Biochemist: The site offers the exposed backbone of a strand, with nonpolar side chains and a helix beside it and charged residues nearby. How does a nanobody satisfy that mixture well enough to displace water? The target is a lasso peptide biosynthesis PqqD family chaperone from Nocardiopsaceae, possibly just one domain of it.

Target sequence: MLRLPDHVALTATGDGAMLLDTRTGRVFHLNTTGHHALLGALAGGPDGAARRLRERYGITAERARSDAAAVLAALAQHHLLVESAL

Starting nanobody: QVQLVESGGGLVQPGGSLRLSCAASGRGFSSYYMNWVRQPPGKGLEWVSGISPDGGTTTYADSVEGRFTIIRDNDKKMVYLQMTSLKTEDTAVYYCAKGEDEFLTLLNDYEGQGTQVTVSS

Computed backbone of the complex, before any changes:
Amino acid sequence: MLRLPDHVALTATGDGAMLLDTRTGRVFHLNTTGHHALLGALAGGPDGAARRLRERYGITAERARSDAAAVLAALAQHHLLVESAL
Amino acid sequence: QVQLVESGGGLVQPGGSLRLSCAASGRGFSSYYMNWVRQPPGKGLEWVSGISPDGGTTTYADSVEGRFTIIRDNDKKMVYLQMTSLKTEDTAVYYCAKGEDEFLTLLNDYEGQGTQVTVSS
């Protein structure tokens, strides 16, 4: 199950979302596509992210999976998304 | 490591135009996403615009879309922000910042002093 760490705050904005890592003070902007991918991932894992992108943007399943994977990898690289209870 | 220096700010009237420049030095400029971020007086950082490494994809905050254009020149290691139809709300210190991807930008990863844009009658 994918989740935000407790020290990462997510705030929706008109242009996507902002994430604040309260341990490091880093402030991130996640664009609208990335925000939807994140919401989908929190609800249904990597498949949930891809599904949400496909449904919202009408793109192919292949492109949705690729974009979702890229968003999730970027979030994980900065420790903004972690796997729990596995 | 990329070093970034902003310039081109100034005092302009509402409706005016201004072009900001970001000079990069160091290695790897052509592989980075580049962004403009700004800090209005007394407020936190706001993302303004982003551009892909090859310049083929540009993105803009809703508040500036249609008025600002981000441009890059990889040969000269330059990023520009062409601003038109400026509003008093655009008053801020503007910074350029590097990024590694299209979706996620670290807003406080700037290294320069920024360039002040003041839009006032």

Structural biologist: The structures are computer models, and the effects on binding are predicted by scoring them, with nothing measured. Numbering runs sequentially along each chain, without an antibody scheme. The binder's CDR3 loop lies along the target strand, making backbone hydrogen bonds to V27, H29 and the adjoining N31, and reaches toward the helix around target A74.

Biochemist: The first trial is E102->T. The binder's E102 has a backbone hydrogen bond to target N31. What happens?

Structural biologist: Predicted affinity decreases, and the variant has no reliable placement on the target. Threonine branches close to the backbone and may alter the loop's shape, but the contacts don't settle the cause.

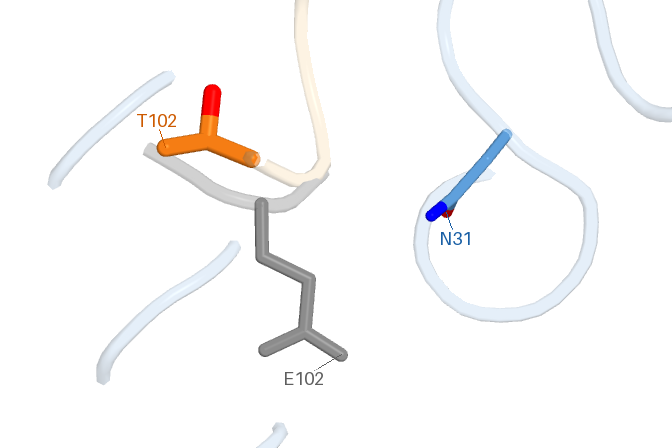
E102->T beside target N31, with the old side chain gray, the new one orange and the target's residues blue. Here and below, any dashes link polar atoms that lie close in one sampled model; some don't hold up in repeat predictions, and the text doesn't count them.

Biochemist: What about L107->K? This binder leucine rests against target M18, V27, F28 and H29, and its backbone pairs with that of V27.

Structural biologist: It scores far below the start, with no trustworthy bound arrangement. Lysine probably brings a charge into a largely nonpolar spot with nothing to compensate it.

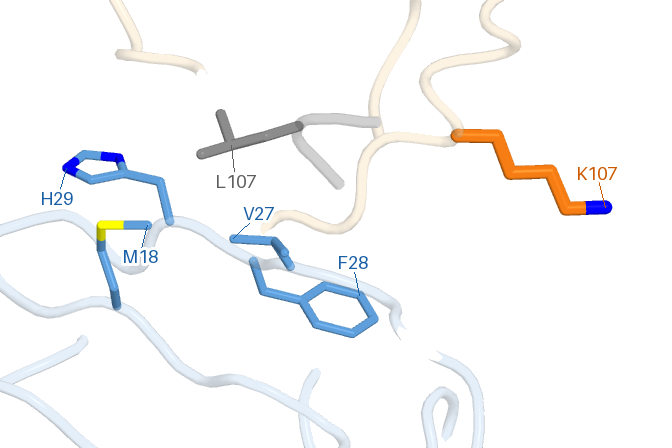
L107->K overlaid on the earlier pose, with target M18, V27, F28 and H29.

Biochemist: And L107->W, offering those same neighbours a large aromatic ring?

Structural biologist: That is expected to reduce affinity greatly. Its contacts can't be assigned with confidence, though tryptophan may be too bulky to let the backbones pair comfortably.

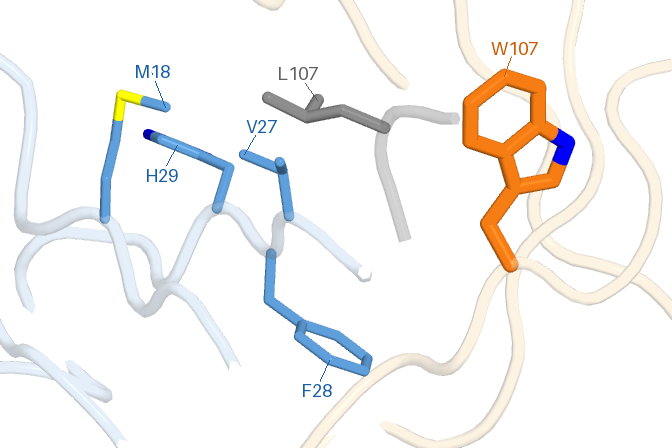
L107->W superimposed on the earlier pose, among target M18, V27, F28 and H29.

Biochemist: Binder F103 touches target N31, T33, D67, A70 and V71, and shares a backbone hydrogen bond with N31. How does F103->K fare?

Structural biologist: It is far inferior by the score, and the complex is uncertain. Although target D67 offers an opposite charge, lysine likely cannot replace the ring's broad nonpolar contact with the helix.

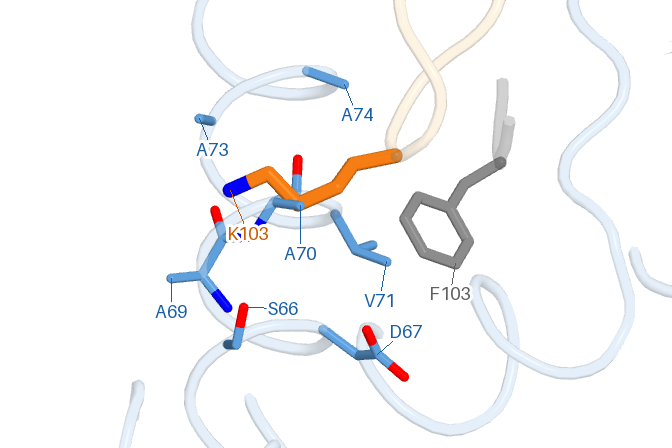
F103->K laid onto the earlier pose, near target residues including D67, A70, V71 and A74.

Biochemist: Take L107->F, at the leucine lying against target M18 and V27 through H29.

Structural biologist: Predicted affinity decreases sharply, and no dependable pose emerges. Phenylalanine is hydrophobic too, so the result suggests that shape matters here as well as greasiness.

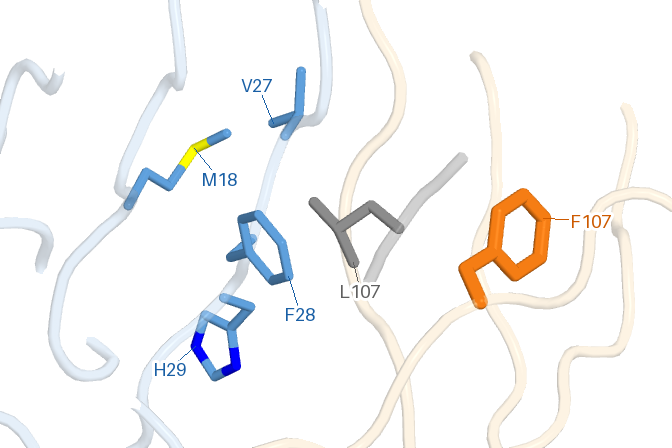
L107->F placed on the earlier pose, with target M18, V27, F28 and H29.

Biochemist: Binder L104 sits between target F28 and L30 on the strand and A74, L75, H78 and L80 opposite. What does L104->F do?

Structural biologist: It scores far below the starting design, leaving the binding geometry in doubt. Leucine is already closely surrounded, and a rigid ring probably overfills the space.

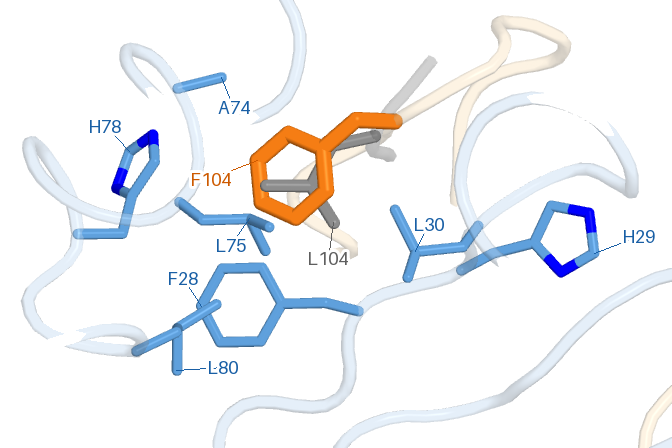
L104->F amid target F28, L30, A74, L75, H78 and L80.

Biochemist: Then F103->N, replacing the ring between target N31 and the helix with a small amide?

Structural biologist: A large reduction in affinity is expected, and the model cannot place this variant reliably. Taken with lysine, it suggests that the position needs nonpolar bulk.

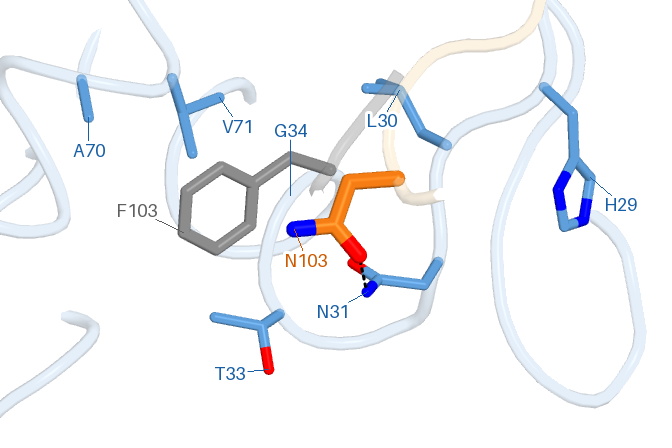
F103->N with nearby target residues including N31, T33, A70 and V71.

Biochemist: Binder N108 hydrogen-bonds to the backbone of target G25 and V27 and leans on R26. What comes of N108->S?

Structural biologist: The variant is much inferior by the score, with no clear set of contacts. Serine can form hydrogen bonds, but it may be too short to reach the same partners.

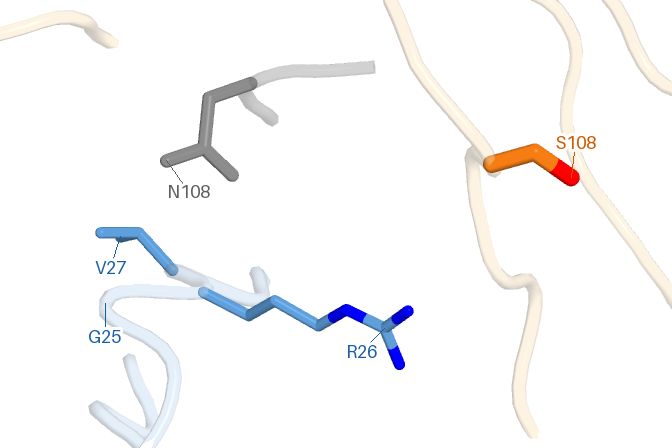
N108->S overlaid on the earlier pose, beside target G25, R26 and V27.

Biochemist: And N108->V, putting a nonpolar group against that stretch?

Structural biologist: Predicted affinity decreases steeply. The pose is unresolved, but valine's side chain cannot hydrogen-bond and would plausibly leave target backbone groups unsatisfied.

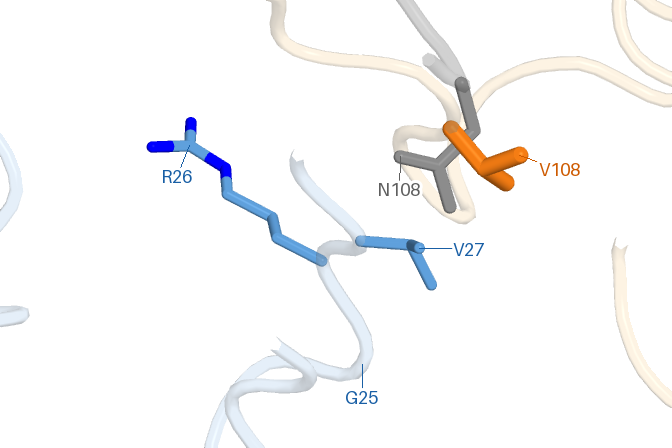
N108->V next to target G25, R26 and V27.

Biochemist: How about L107->P, where the binder's backbone pairs with target V27?

Structural biologist: It scores far below the start and yields no convincing complex. Proline lacks a backbone NH and restricts the chain's shape, either of which could disrupt strand pairing.

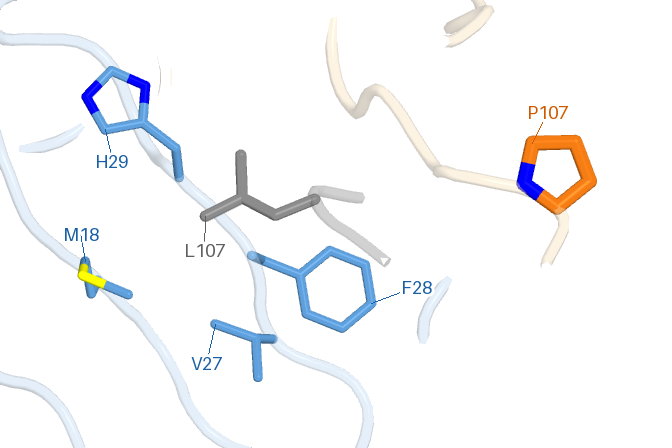
L107->P set on the earlier pose, with target M18, V27, F28 and H29.

Biochemist: N108->Y exchanges the amide beside target G25, R26 and V27 for a ring with a hydroxyl. What is the prediction?

Structural biologist: It is expected to reduce affinity substantially, and its placement is uncertain. Tyrosine's hydroxyl probably lies too far out. Serine, valine and tyrosine together point to a need for asparagine's particular reach and hydrogen bonding.

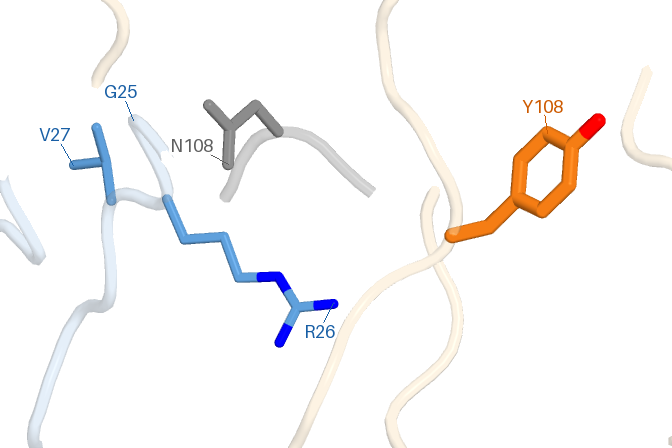
N108->Y superimposed on the earlier pose, by target G25, R26 and V27.

Biochemist: Binder L106 lies against target R26 and F28. What follows from L106->E?

Structural biologist: Predicted affinity increases greatly, making this the best design so far. Glutamate still touches both residues and adds a salt bridge to R26, while binder N108 loses its hydrogen bond to target G25. The charge pair likely drives the gain, with glutamate's methylene groups preserving some packing.

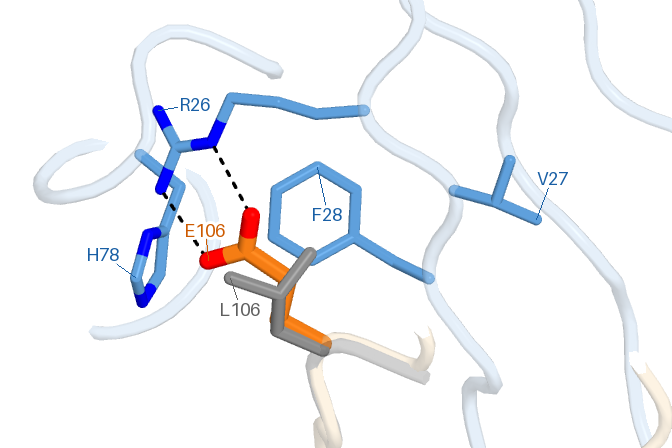
L106->E with target R26, V27, F28 and H78.

Biochemist: With E106 carried forward, the next mutation is T105->V. The threonine pairs backbone to backbone with target H29.

Structural biologist: This scores above the best design so far and is kept. The H29 bond remains. Elsewhere, binder N108 regains its bond to target G25 but loses packing against V27, and binder D62 comes against the like-charged target D15. Those mixed shifts don't clearly explain the gain. Valine may help by keeping a branched, strand-friendly shape without a hydroxyl that needs water or a partner.

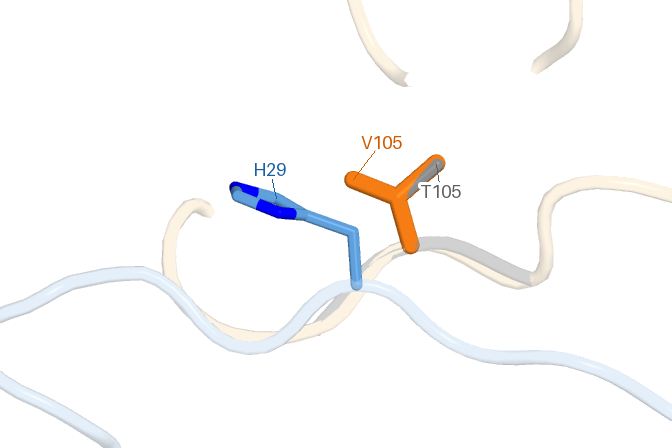
T105->V alongside target H29.

Biochemist: On the design with V105 and E106, what about D101->Y? The aspartate only grazes target A74.

Structural biologist: It is superior by the score and becomes the best design so far. Tyrosine packs against A74 and hydrogen-bonds to target Q77, so its longer reach seems to engage the helix. Binder F103, V105 and N108 also gain contact with target A74, H29 and V27, respectively. In exchange, binder E102 loses its bond to N31, and binder D62 and L104 no longer press against D15 and L30.

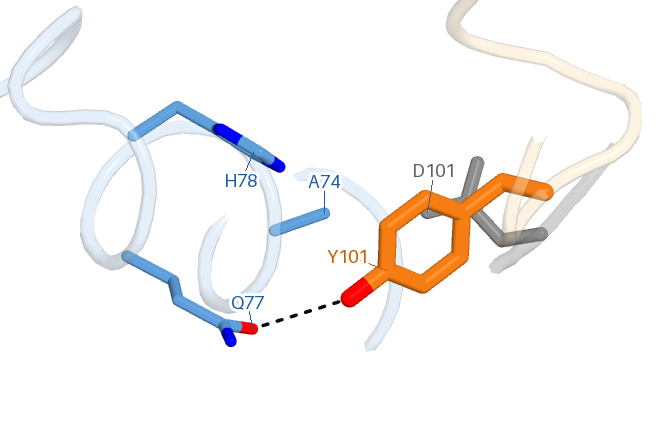
D101->Y facing target A74, Q77 and H78.

Biochemist: With Y101 also in place, L107->F comes up again. Here the leucine contacts target V27, F28 and H29 and has its backbone bond to V27.

Structural biologist: Predicted affinity decreases markedly. Phenylalanine keeps the backbone bond and touches V27 and H29, but loses F28. Binder L104 also loses contact with target A74, and N108 its packing against V27, although binder W47 now reaches target D15. The ring appears to fit only by disturbing its neighbours.

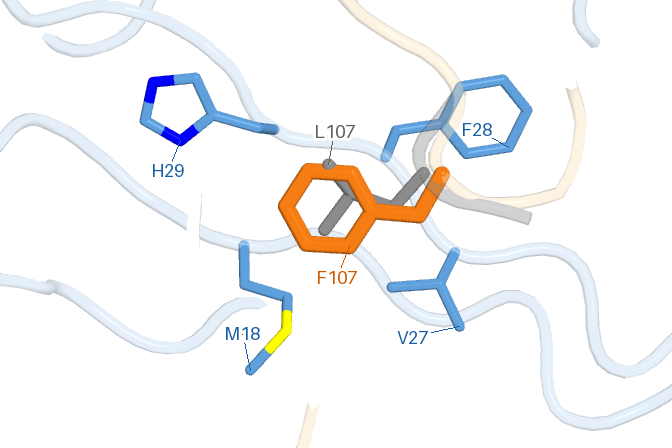
L107->F among target M18, V27, F28 and H29.

Biochemist: Binder V105 now touches target H29 as well as pairing with its backbone. How does V105->S compare?

Structural biologist: It scores far below the best design so far. The backbone bond survives, but the packing against H29 goes, while binder L104 regains target L30. Serine is polar and unbranched, so its result and threonine's both fit a preference for a nonpolar residue that favors a strand.

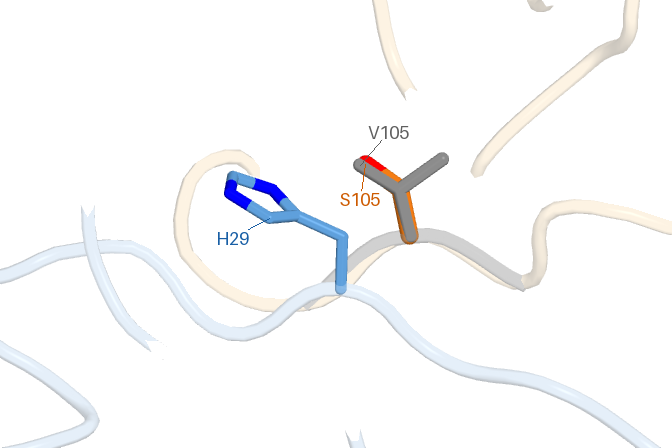
V105->S beside target H29.

Biochemist: And D109->N, at a binder residue with no consistent target contact?

Structural biologist: Predicted affinity is essentially unchanged, so D109 stays. Asparagine finds no lasting partner either, which probably explains why removing the charge matters so little.

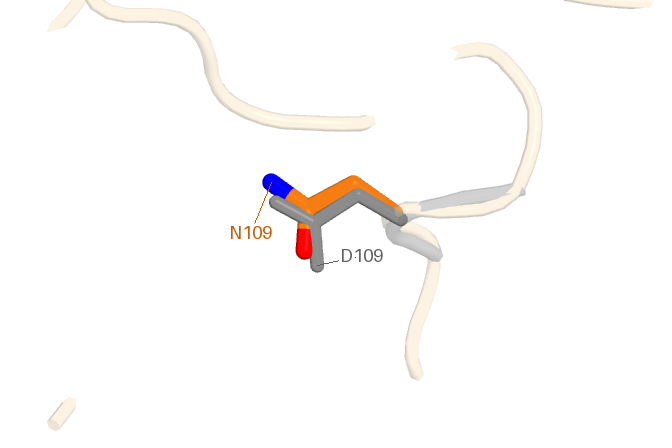
D109->N, with no target residue near enough to be drawn.

Biochemist: What does L107->T do, with a smaller, polar side chain replacing the leucine against target V27, F28 and H29?

Structural biologist: It is expected to reduce affinity severely, and no reliable bound structure results. Threonine probably covers too little of the nonpolar surface. With lysine, proline and the aromatics also disfavored, leucine's size and shape seem closely matched to this spot.

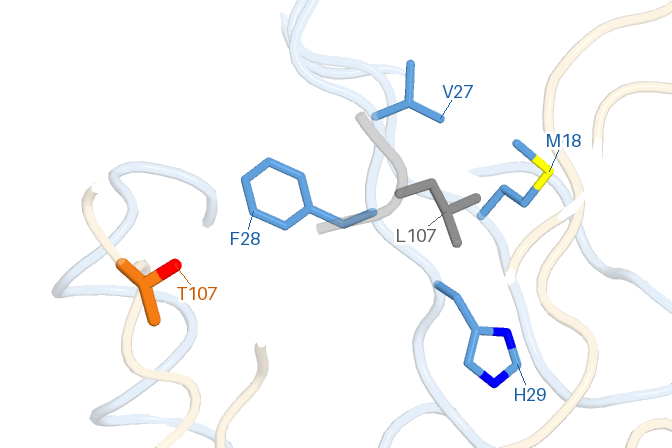
L107->T laid onto the earlier pose, with target M18, V27, F28 and H29.

Biochemist: Which design is best overall?

Structural biologist: The one carrying D101->Y + T105->V + L106->E. It scores far above the start, and its interface is predicted with confidence.

Final nanobody: QVQLVESGGGLVQPGGSLRLSCAASGRGFSSYYMNWVRQPPGKGLEWVSGISPDGGTTTYADSVEGRFTIIRDNDKKMVYLQMTSLKTEDTAVYYCAKGEYEFLVELNDYEGQGTQVTVSS

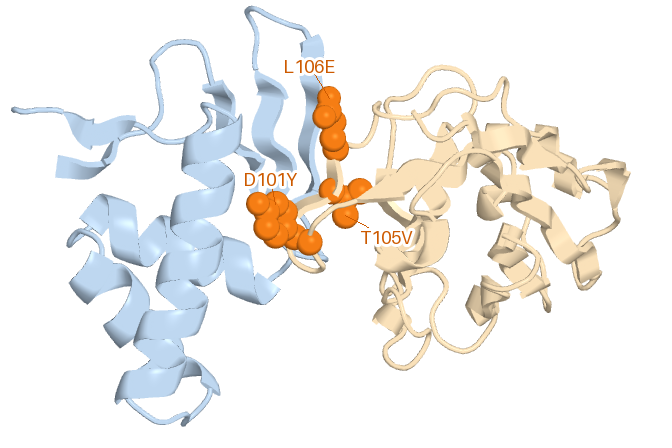
The whole final complex, with the target pale blue, the binder pale orange and the side chains that differ from the start as orange spheres.

Biochemist: So what does this target want from a binder?

Structural biologist: The predictions favor a loop that pairs with the target's backbone, through binder F103, V105 and L107 to target N31, H29 and V27. On that framework, they favor nonpolar bulk at binder position 103 against the helix, leucine at 104 between strand and helix, and a branched nonpolar residue at 105. Glutamate at 106 pairs with target R26, leucine at 107 covers the strand, and asparagine at 108 reaches the backbone of target G25 and V27. Tyrosine at 101 extends the interface to target A74 and Q77. Binder W47 and D62 also meet the target, but no trial tests them.

The changes to avoid, by these predictions, are threonine at 102, polar replacements at 103, a bulkier ring at 104 or 107, serine at 105, and charge, proline or a small polar group at 107. At 108, the shorter, nonpolar and larger substitutes are all disfavored. The favored approach is to preserve the closely fitted side chains and match the residues around them to the charges and surfaces they face.